Mutating a nanobody against an Aneurinibacillus cupin protein

The starting design was a 116-residue nanobody (VHH) set against a cupin domain-containing protein from Aneurinibacillus, possibly just one domain of it. All structures and binding effects here were computed, not measured, and may be mistaken. Numbering runs sequentially along each chain.

Target: MQVVKLKNLIEEKQIARAKVLSFDKGDIVNLQVKTGEKIARHQTPCDAVVTVVSGEVLFSAGEEAVRLTPGMLIHLKPHEDHELLAIEDASLLVMKIGENRNCGHHG

Starting nanobody: QVQLVESGGGLVQPGGRLRLSCAASGFTFKSFAMQWYRQSPGTERELVAAINADGKPTDYGDSVKGRFTISRDNAKTTVYLEMNSLKPEDTATYYCSAYTLTEGYWGRGTQVTVSS

In silico complex, binder last:
Amino acid sequence: MQVVKLKNLIEEKQIARAKVLSFDKGDIVNLQVKTGEKIARHQTPCDAVVTVVSGEVLFSAGEEAVRLTPGMLIHLKPHEDHELLAIEDASLLVMKIGENRNCGHHG
Amino acid sequence: QVQLVESGGGLVQPGGRLRLSCAASGFTFKSFAMQWYRQSPGTERELVAAINADGKPTDYGDSVKGRFTISRDNAKTTVYLEMNSLKPEDTATYYCSAYTLTEGYWGRGTQVTVSS
Repeated sequence: MQVVKLKNLIEEKQIARAKVLSFDKGDIVNLQVKTGEKIARHQTPCDAVVTVVSGEVLFSAGEEAVRLTPGMLIHLKPHEDHELLAIEDASLLVMKIGENRNCGHHG
Repeated sequence: QVQLVESGGGLVQPGGRLRLSCAASGFTFKSFAMQWYRQSPGTERELVAAINADGKPTDYGDSVKGRFTISRDNAKTTVYLEMNSLKPEDTATYYCSAYTLTEGYWGRGTQVTVSS
């Protein structure tokens, strides 16, 4: 059993990422983004699930956009392009599902 | 090993032009959004330009709109910043970065100095 407590990473950074859990079939990253910051459209080769721990983001994929708030989840299919805009200072968990070498990350 | 290597910086007079390049390796370049940031001593790092994975420019800093152009060549795994009508205020270290929701990489930067 591995337990992780999330920390505030954006006191001095506009965007921060911490890999908080990693195992054979997935990675979980805590993404933290200050209000107004954007992550431009991109894609990943594996399934991903995004959930908001705190704050609010506008999340866009394909032609759809949704305001994500705590208690909501979004699923991204492989190669589905997406982008994110922080409406408030936000903390998210991004769960990449699949073997690490198959998720488009090196080695 | 992920690497982002900026080049093309230097000393230029006001009104001049430069083209920055960022050569990328060690990741699936065509899947990543790319950005240019800059930082002067004593200031916060600021966004200069951003480009989608599909090659569409998406954002320019207000102070560079109309003067700077971001582009990418997925076959050469390289992102570019064309800088025209340079001003002393553009003096900074320019950093290339590559982002997804879960990954963020930075280059070491290249210095641009605009001075008469």

CDR3 lay against the target's strands, with its Leu101 among the target's Leu31, Ile39, His42, Phe59, His82, Leu84 and Val94. The CDR3 backbone hydrogen-bonded to target Arg17 and His42, while CDR1 and CDR2 followed the target loop from Ala40 to Gln43. Salt bridges joined binder Asp59 to target Lys38 and binder Glu103 to target Lys96. Each round mutated the parent, meaning the best design up to then, and was compared with it.

1. S31L ranked higher than the starting design. In CDR1, Ser31 had rested against target Gln43 and shared a backbone hydrogen bond with it. Leucine kept both interactions and also reached target Pro45. A proline ring offers a nonpolar surface, so covering it with a longer, greasy side chain probably explains the gain. This variant became the parent.

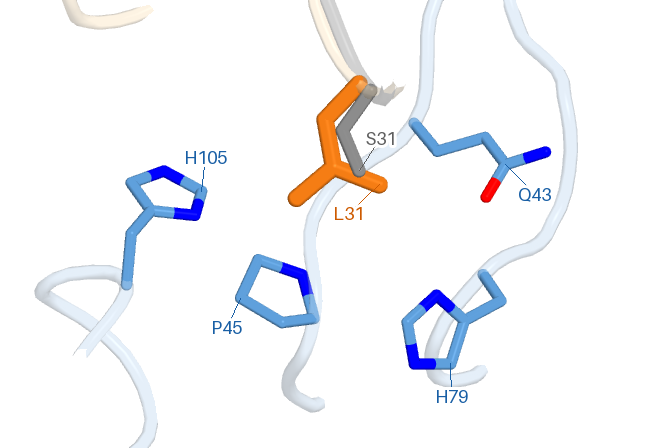
S31L near target Gln43, Pro45 and His79, with the old side chain gray, the new one orange and target residues blue. These views use one predicted model apiece and draw its polar contacts as dashes; a bond that most other predictions lack is treated as absent in the text.

2. K30S was predicted to be tolerated, with binding about unchanged. Neither lysine nor serine at this CDR1 position made lasting contact with the target, which would explain why losing the charge mattered little. A hydrogen bond appeared elsewhere, between binder Tyr105 and target His106, without improving the rank. The parent was kept.

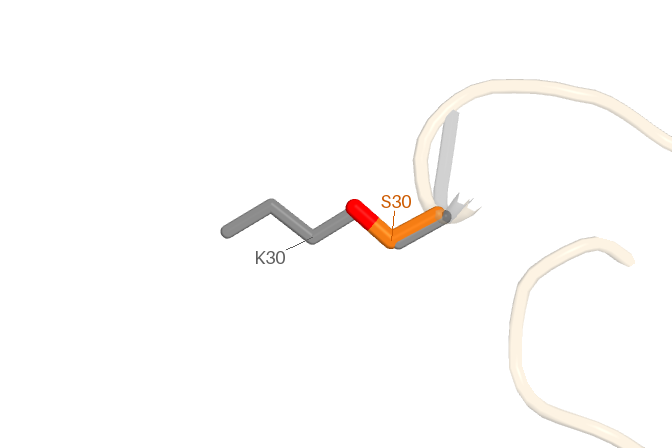
K30S, with no target residue near enough to draw.

3. Y99L+G104L sent computed binding sharply down. In the parent's CDR3, Tyr99 lay against target Ile15 and Arg17, and Gly104 grazed Arg17. The variant could not be placed reliably on the target. Leucine may have crowded the space that glycine left free, but either mutation could have been responsible, and both were dropped.

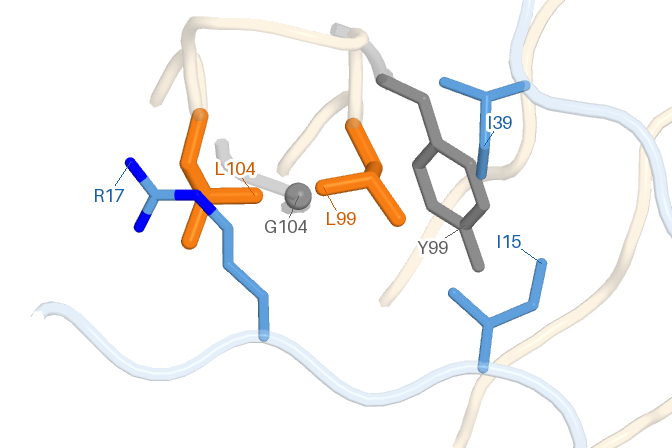
Y99L+G104L with target Ile15, Arg17 and Ile39.

4. F32H+L101Q ranked far lower. Phe32 in CDR1 had only brushed target His42, whereas Leu101 had filled the largely hydrophobic pocket under CDR3. No dependable binding arrangement emerged. Burying a polar amide is costly unless it finds hydrogen-bond partners, so glutamine was the likelier cause, although the pair did not isolate it.

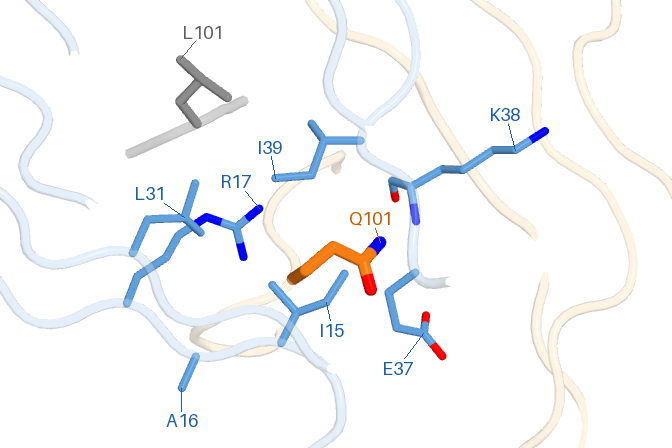
L101Q laid onto the parent's pose, near target Arg17, Leu31 and Ile39.

5. N52W+T102Y was predicted to bind more weakly. Asn52 in CDR2 had hydrogen-bonded to the backbone of target Arg41, and tryptophan touched that residue without making the bond. Tyr102 in CDR3 kept threonine's contacts with target Val29, Val94 and Lys96 and added Thr44. Binder Thr28 gained packing and a backbone hydrogen bond with target Gly104, but binder Leu31 let go of target Gln43, and binder Ala33 of target Ala40. The bulkier pair seemed to trade away a better fit along the target loop.

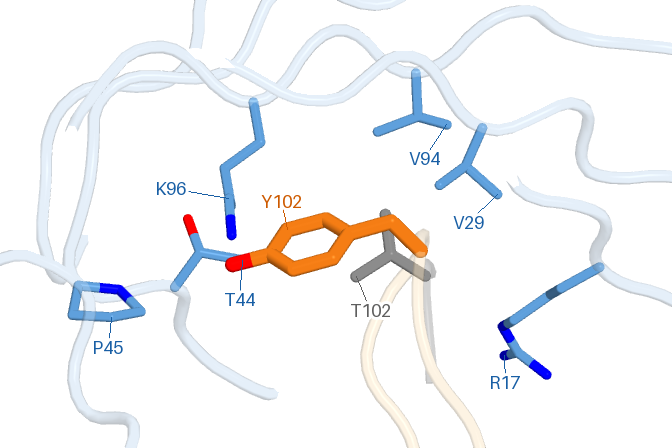
T102Y among target Val29, Thr44, Val94 and Lys96.

6. A53R+T100F was predicted to be highly damaging. Ala53 in CDR2 had shared a backbone hydrogen bond with target Arg41, and Thr100 in CDR3 had bonded through its backbone to target Arg17. Both side chains lay against target His42. The model found no convincing complex, perhaps because one or both large replacements kept the backbones from approaching closely.

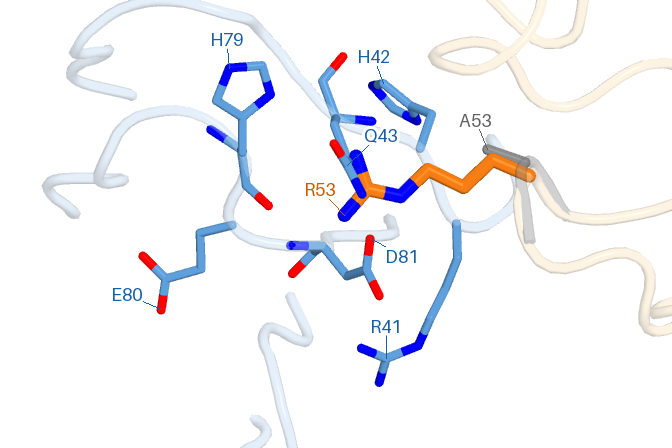
A53R laid onto the parent's pose, beside target Arg41, His42 and Gln43.

7. N52D left computed binding about level. Aspartate still leaned on target Arg41 but lost asparagine's hydrogen bond to its backbone, and no salt bridge formed despite the opposite charges. Either that bond was worth little or general attraction to the arginine made up for it. The parent retained Asn52.

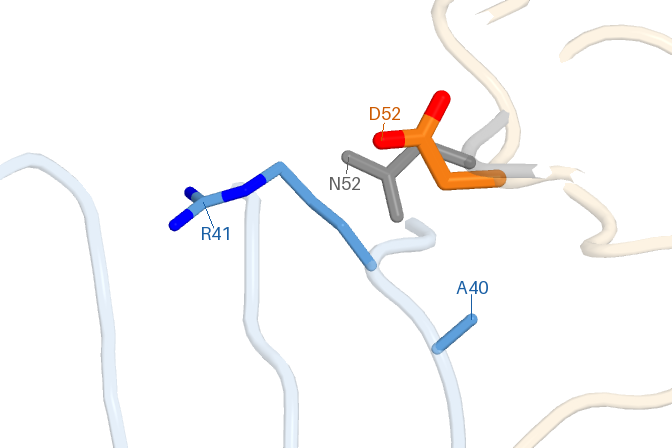
N52D next to target Ala40 and Arg41.

8. With G104D, computed binding went down steeply. Binder Gly104 had made only glancing contact with target Arg17. An acid beside an arginine might look attractive, yet the variant had no reliable pose. Glycine takes little room and permits backbone angles that other residues resist, and CDR3 may have depended on either property. That would also fit round 3.

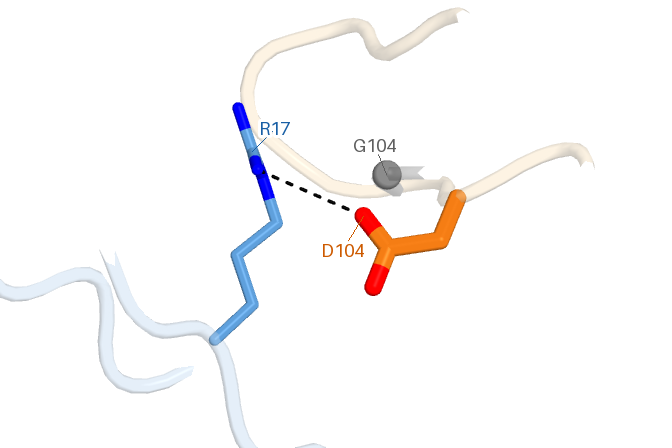
G104D with target Arg17.

9. T100H ranked far below the parent. Threonine had fitted against target His42 while its backbone held target Arg17, and with histidine the nanobody could no longer be positioned with confidence. This single mutation suggested that a ring was too bulky here, as phenylalanine may have been in round 6.

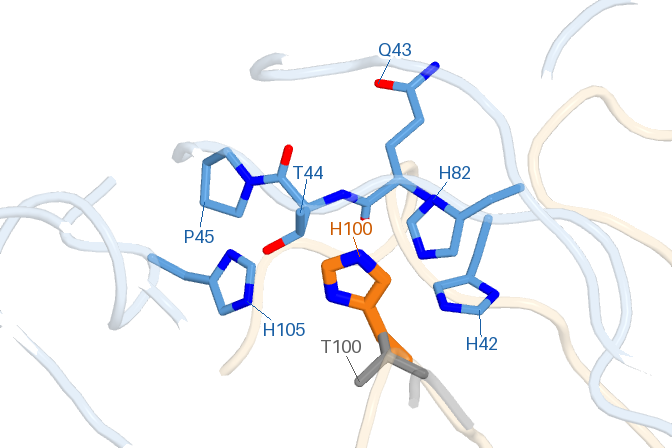
T100H laid onto the parent's pose, near target His42, Gln43, Thr44 and Pro45.

10. N52E+L101M was predicted to be tolerated, ranking about even with the parent. Glu52 stayed against target Arg41, lost the hydrogen bond to its backbone and came near the like charge of target Glu83. Met101 preserved the backbone bonds to target Arg17 and His42 and most of the pocket contacts, giving up packing on Ile39 and His42 while reaching Val50. A flexible hydrophobic chain could apparently stand in for leucine, though the two mutations might have offset each other. Neither was carried forward.

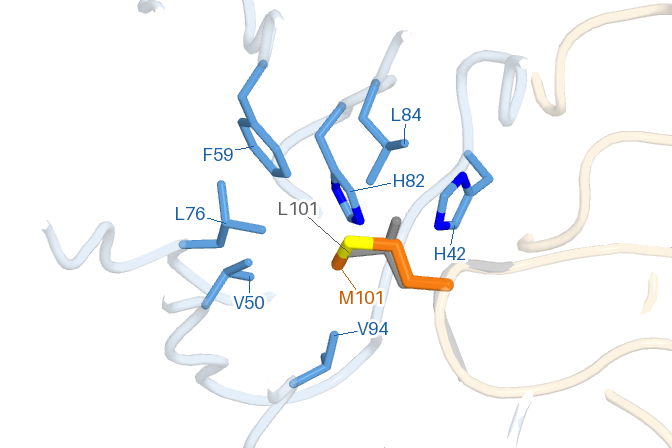
L101M among target His42, Val50, Phe59, His82, Leu84 and Val94.

11. L101G was predicted to bind much more weakly. It removed the side chain that had reached target Leu31, Phe59, Leu84, Val94 and their neighbors, and no credible pose remained. Glycine could in principle make the same backbone hydrogen bonds, so the loss probably came from emptying the pocket, perhaps along with loosening the loop.

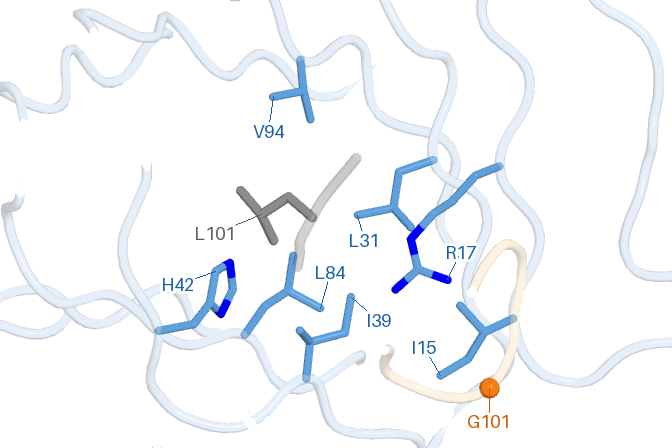
L101G laid onto the parent's pose, facing target Leu31, Ile39, His42, Leu84 and Val94.

12. F32Y+Y99S was predicted to be strongly advantageous. Like phenylalanine before it, Tyr32 just brushed target His42, and it now also grazed target His106. Ser99 gave up tyrosine's packing against target Ile15 and Arg17, leaving light contact with Arg17, Ile39 and His42. These contacts did not explain so large a gain. A smaller residue at 99 may have let CDR3 settle more comfortably, but neither mutation was tested alone. Both entered the new parent alongside S31L.

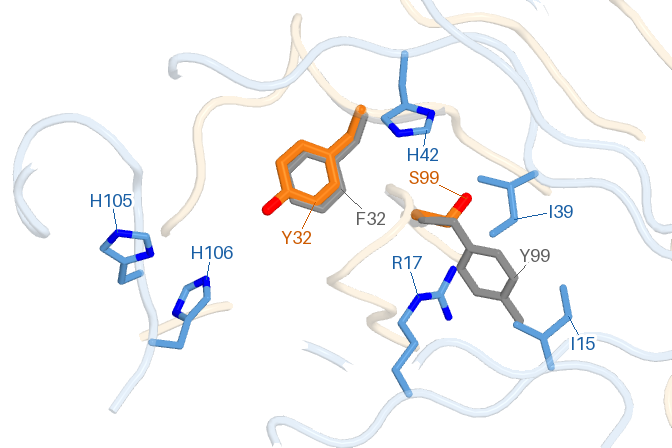
F32Y+Y99S with target Ile15, Arg17, Ile39, His42 and His106.

13. S99T+G104S ranked lower than this new parent. Thr99 still skimmed target Arg17 and His42 but no longer Ile39, while Ser104 pressed more fully against Arg17 than glycine had. Both mutations added a little bulk near the arginine, which may have disturbed the fit of CDR3. Their shares of the loss could not be separated.

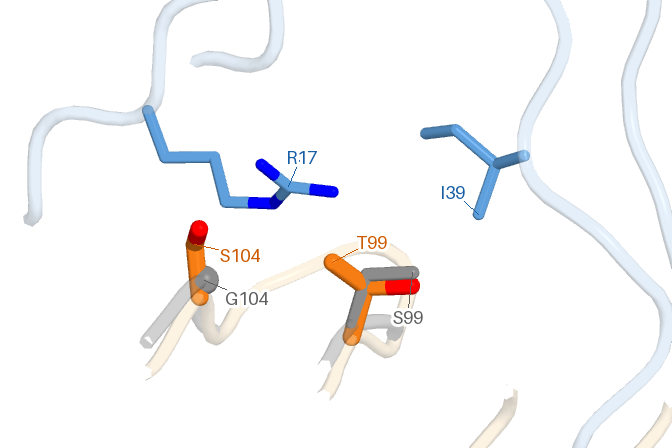
S99T+G104S beside target Arg17 and Ile39.

14. Computed binding fell a long way with A33M+A53D. Ala33 in CDR1 had sat against target Ala40, and Ala53 against target His42 while bonding to the backbone of Arg41. The variant yielded no trustworthy complex. Both alanines lay close against the target loop, where a long methionine or a charged aspartate may not have had room.

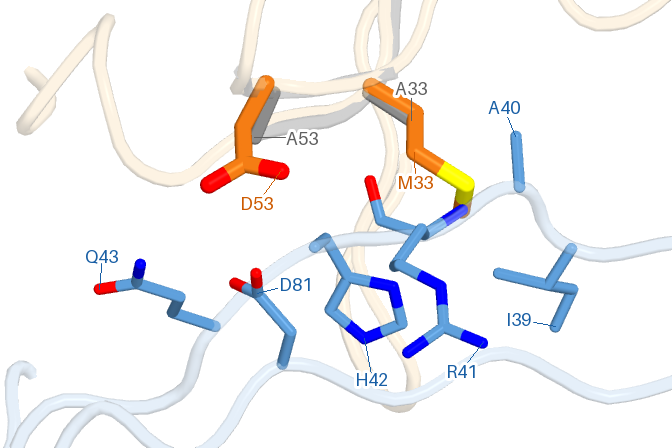
A33M+A53D laid onto the parent's pose, along target Ala40, Arg41, His42 and Asp81.

15. N52L+S99T ranked much lower. Leu52 touched target Arg41 but could not hydrogen-bond through its side chain, and Thr99 again lost the light contact with target Ile39. The whole nanobody shifted: its Leu31 came off target Gln43, its Ala33 moved from target Ala40 to His42, and its Asp59 approached the like-charged target Glu83. Since the acids at 52 had lost the same bond with little effect, leucine's nonpolar bulk, the threonine or both seemed likelier causes.

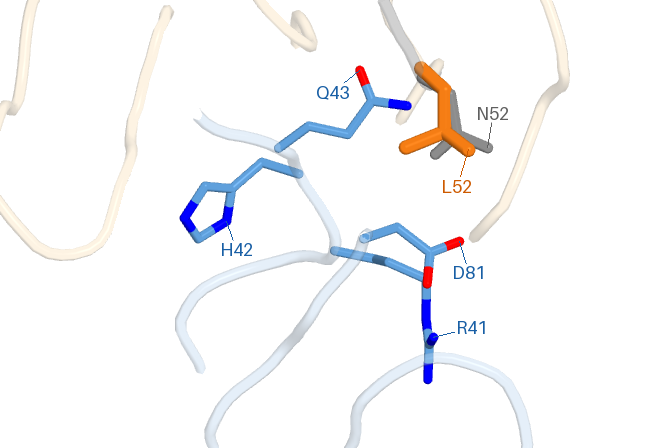
N52L near target Arg41, His42 and Gln43, with the old binder laid onto the new pose.

16. T102Y on its own was predicted to be very damaging. As in round 5, tyrosine kept the contacts with target Val29, Val94 and Lys96 and added Thr44. This time the neighboring binder Glu103 lost its salt bridge to target Lys96. Accommodating the ring probably disturbed that pairing, and the extra packing did not compensate.

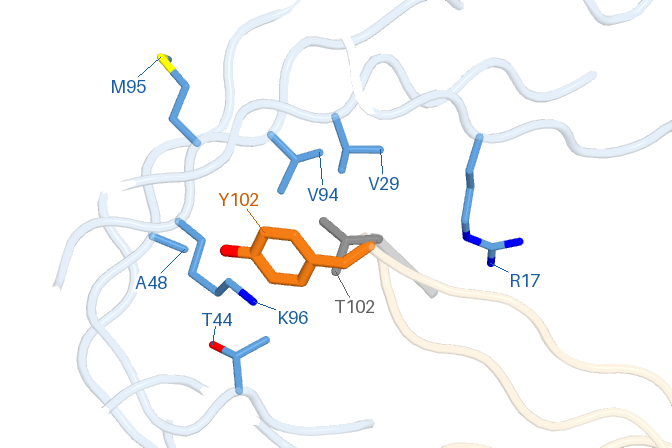
T102Y with target Val29, Thr44, Val94 and Lys96.

17. A53L+L101M drove computed binding far down. The parent had Ala53 tucked against target His42 and Leu101 in the pocket, whereas the variant could not be placed with any certainty. Methionine had been tolerated in round 10, albeit with another partner mutation and parent, so suspicion fell mainly on the larger side chain at 53.

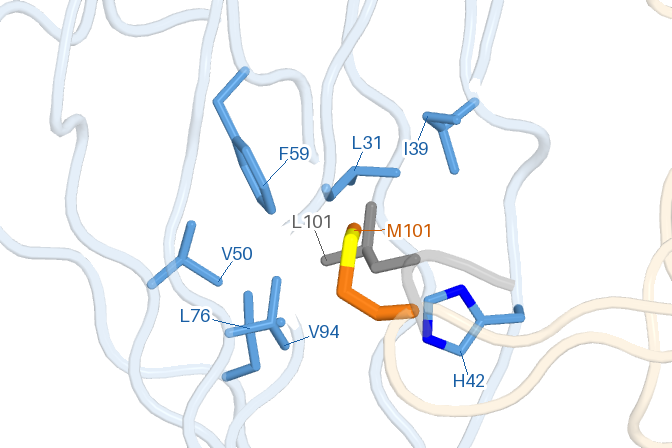
L101M among target Leu31, Ile39, Val50, Phe59 and Val94.

18. A33Y was predicted to bind far more weakly. An aromatic ring replaced the methyl group that had met target Ala40, and no well-defined pose survived. As a lone mutation, it supported the idea from round 14 that this position had little space to spare.

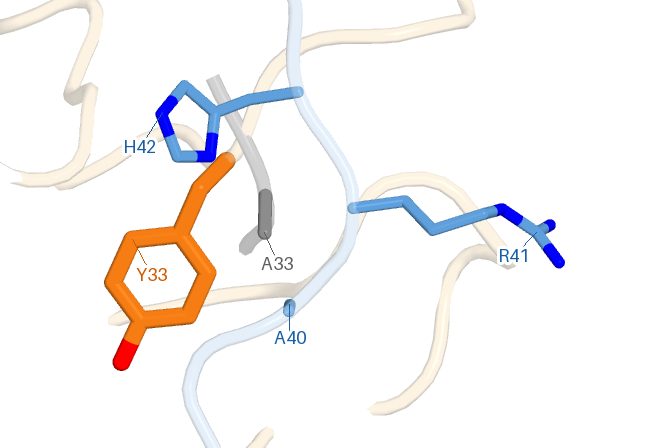
A33Y facing target Ala40, Arg41 and His42.

19. T100G+L101A ranked far lower. It stripped away the threonine side chain that had rested on target His42 and cut the pocket-filling leucine back to a methyl group. No reliable complex was found. Poor filling of the pocket would fit round 11, though glycine may also have made CDR3 too flexible.

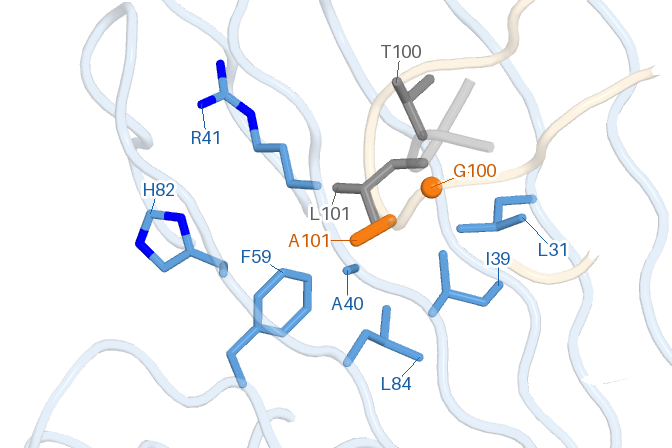
T100G+L101A laid onto the parent's pose, near target Leu31, Ile39, Phe59, His82 and Leu84.

The best design overall came from round 12 and carried S31L+F32Y+Y99S. It ranked far higher than the start, with moderate confidence in its predicted interface. It retained both salt bridges, and its Thr58 and Tyr105 hydrogen-bonded to target Lys38 and His106, respectively.

Final nanobody: QVQLVESGGGLVQPGGRLRLSCAASGFTFKLYAMQWYRQSPGTERELVAAINADGKPTDYGDSVKGRFTISRDNAKTTVYLEMNSLKPEDTATYYCSASTLTEGYWGRGTQVTVSS

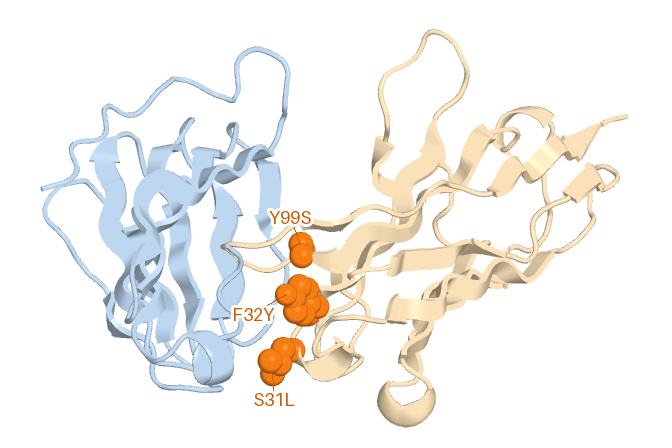
The final complex, with the target pale blue, the binder pale orange and the side chains that differ from the start as orange spheres.

For this target, the predictions favored a medium-sized hydrophobic side chain at binder position 101, filling the pocket around target Leu31, Phe59, Leu84 and Val94. Leucine served, methionine appeared acceptable, and variants with tiny or polar residues there fared badly. Around it they favored compact residues: threonine at 100 and 102, glycine at 104, and serine at 99 together with tyrosine at 32. The favored design kept the CDR3 backbone bonded to target Arg17 and His42, with binder Glu103 and Asp59 paired to target Lys96 and Lys38.

Along the target's Ala40 to Gln43 loop, the predictions favored alanine at binder positions 33 and 53, asparagine or an acid at 52, and leucine at 31 to reach target Pro45. They argued against rings at binder positions 33, 100 and 102, anything larger at 53 or 104, and extra packing gained at the cost of the backbone pairing with the target loop or the salt bridge to target Lys96.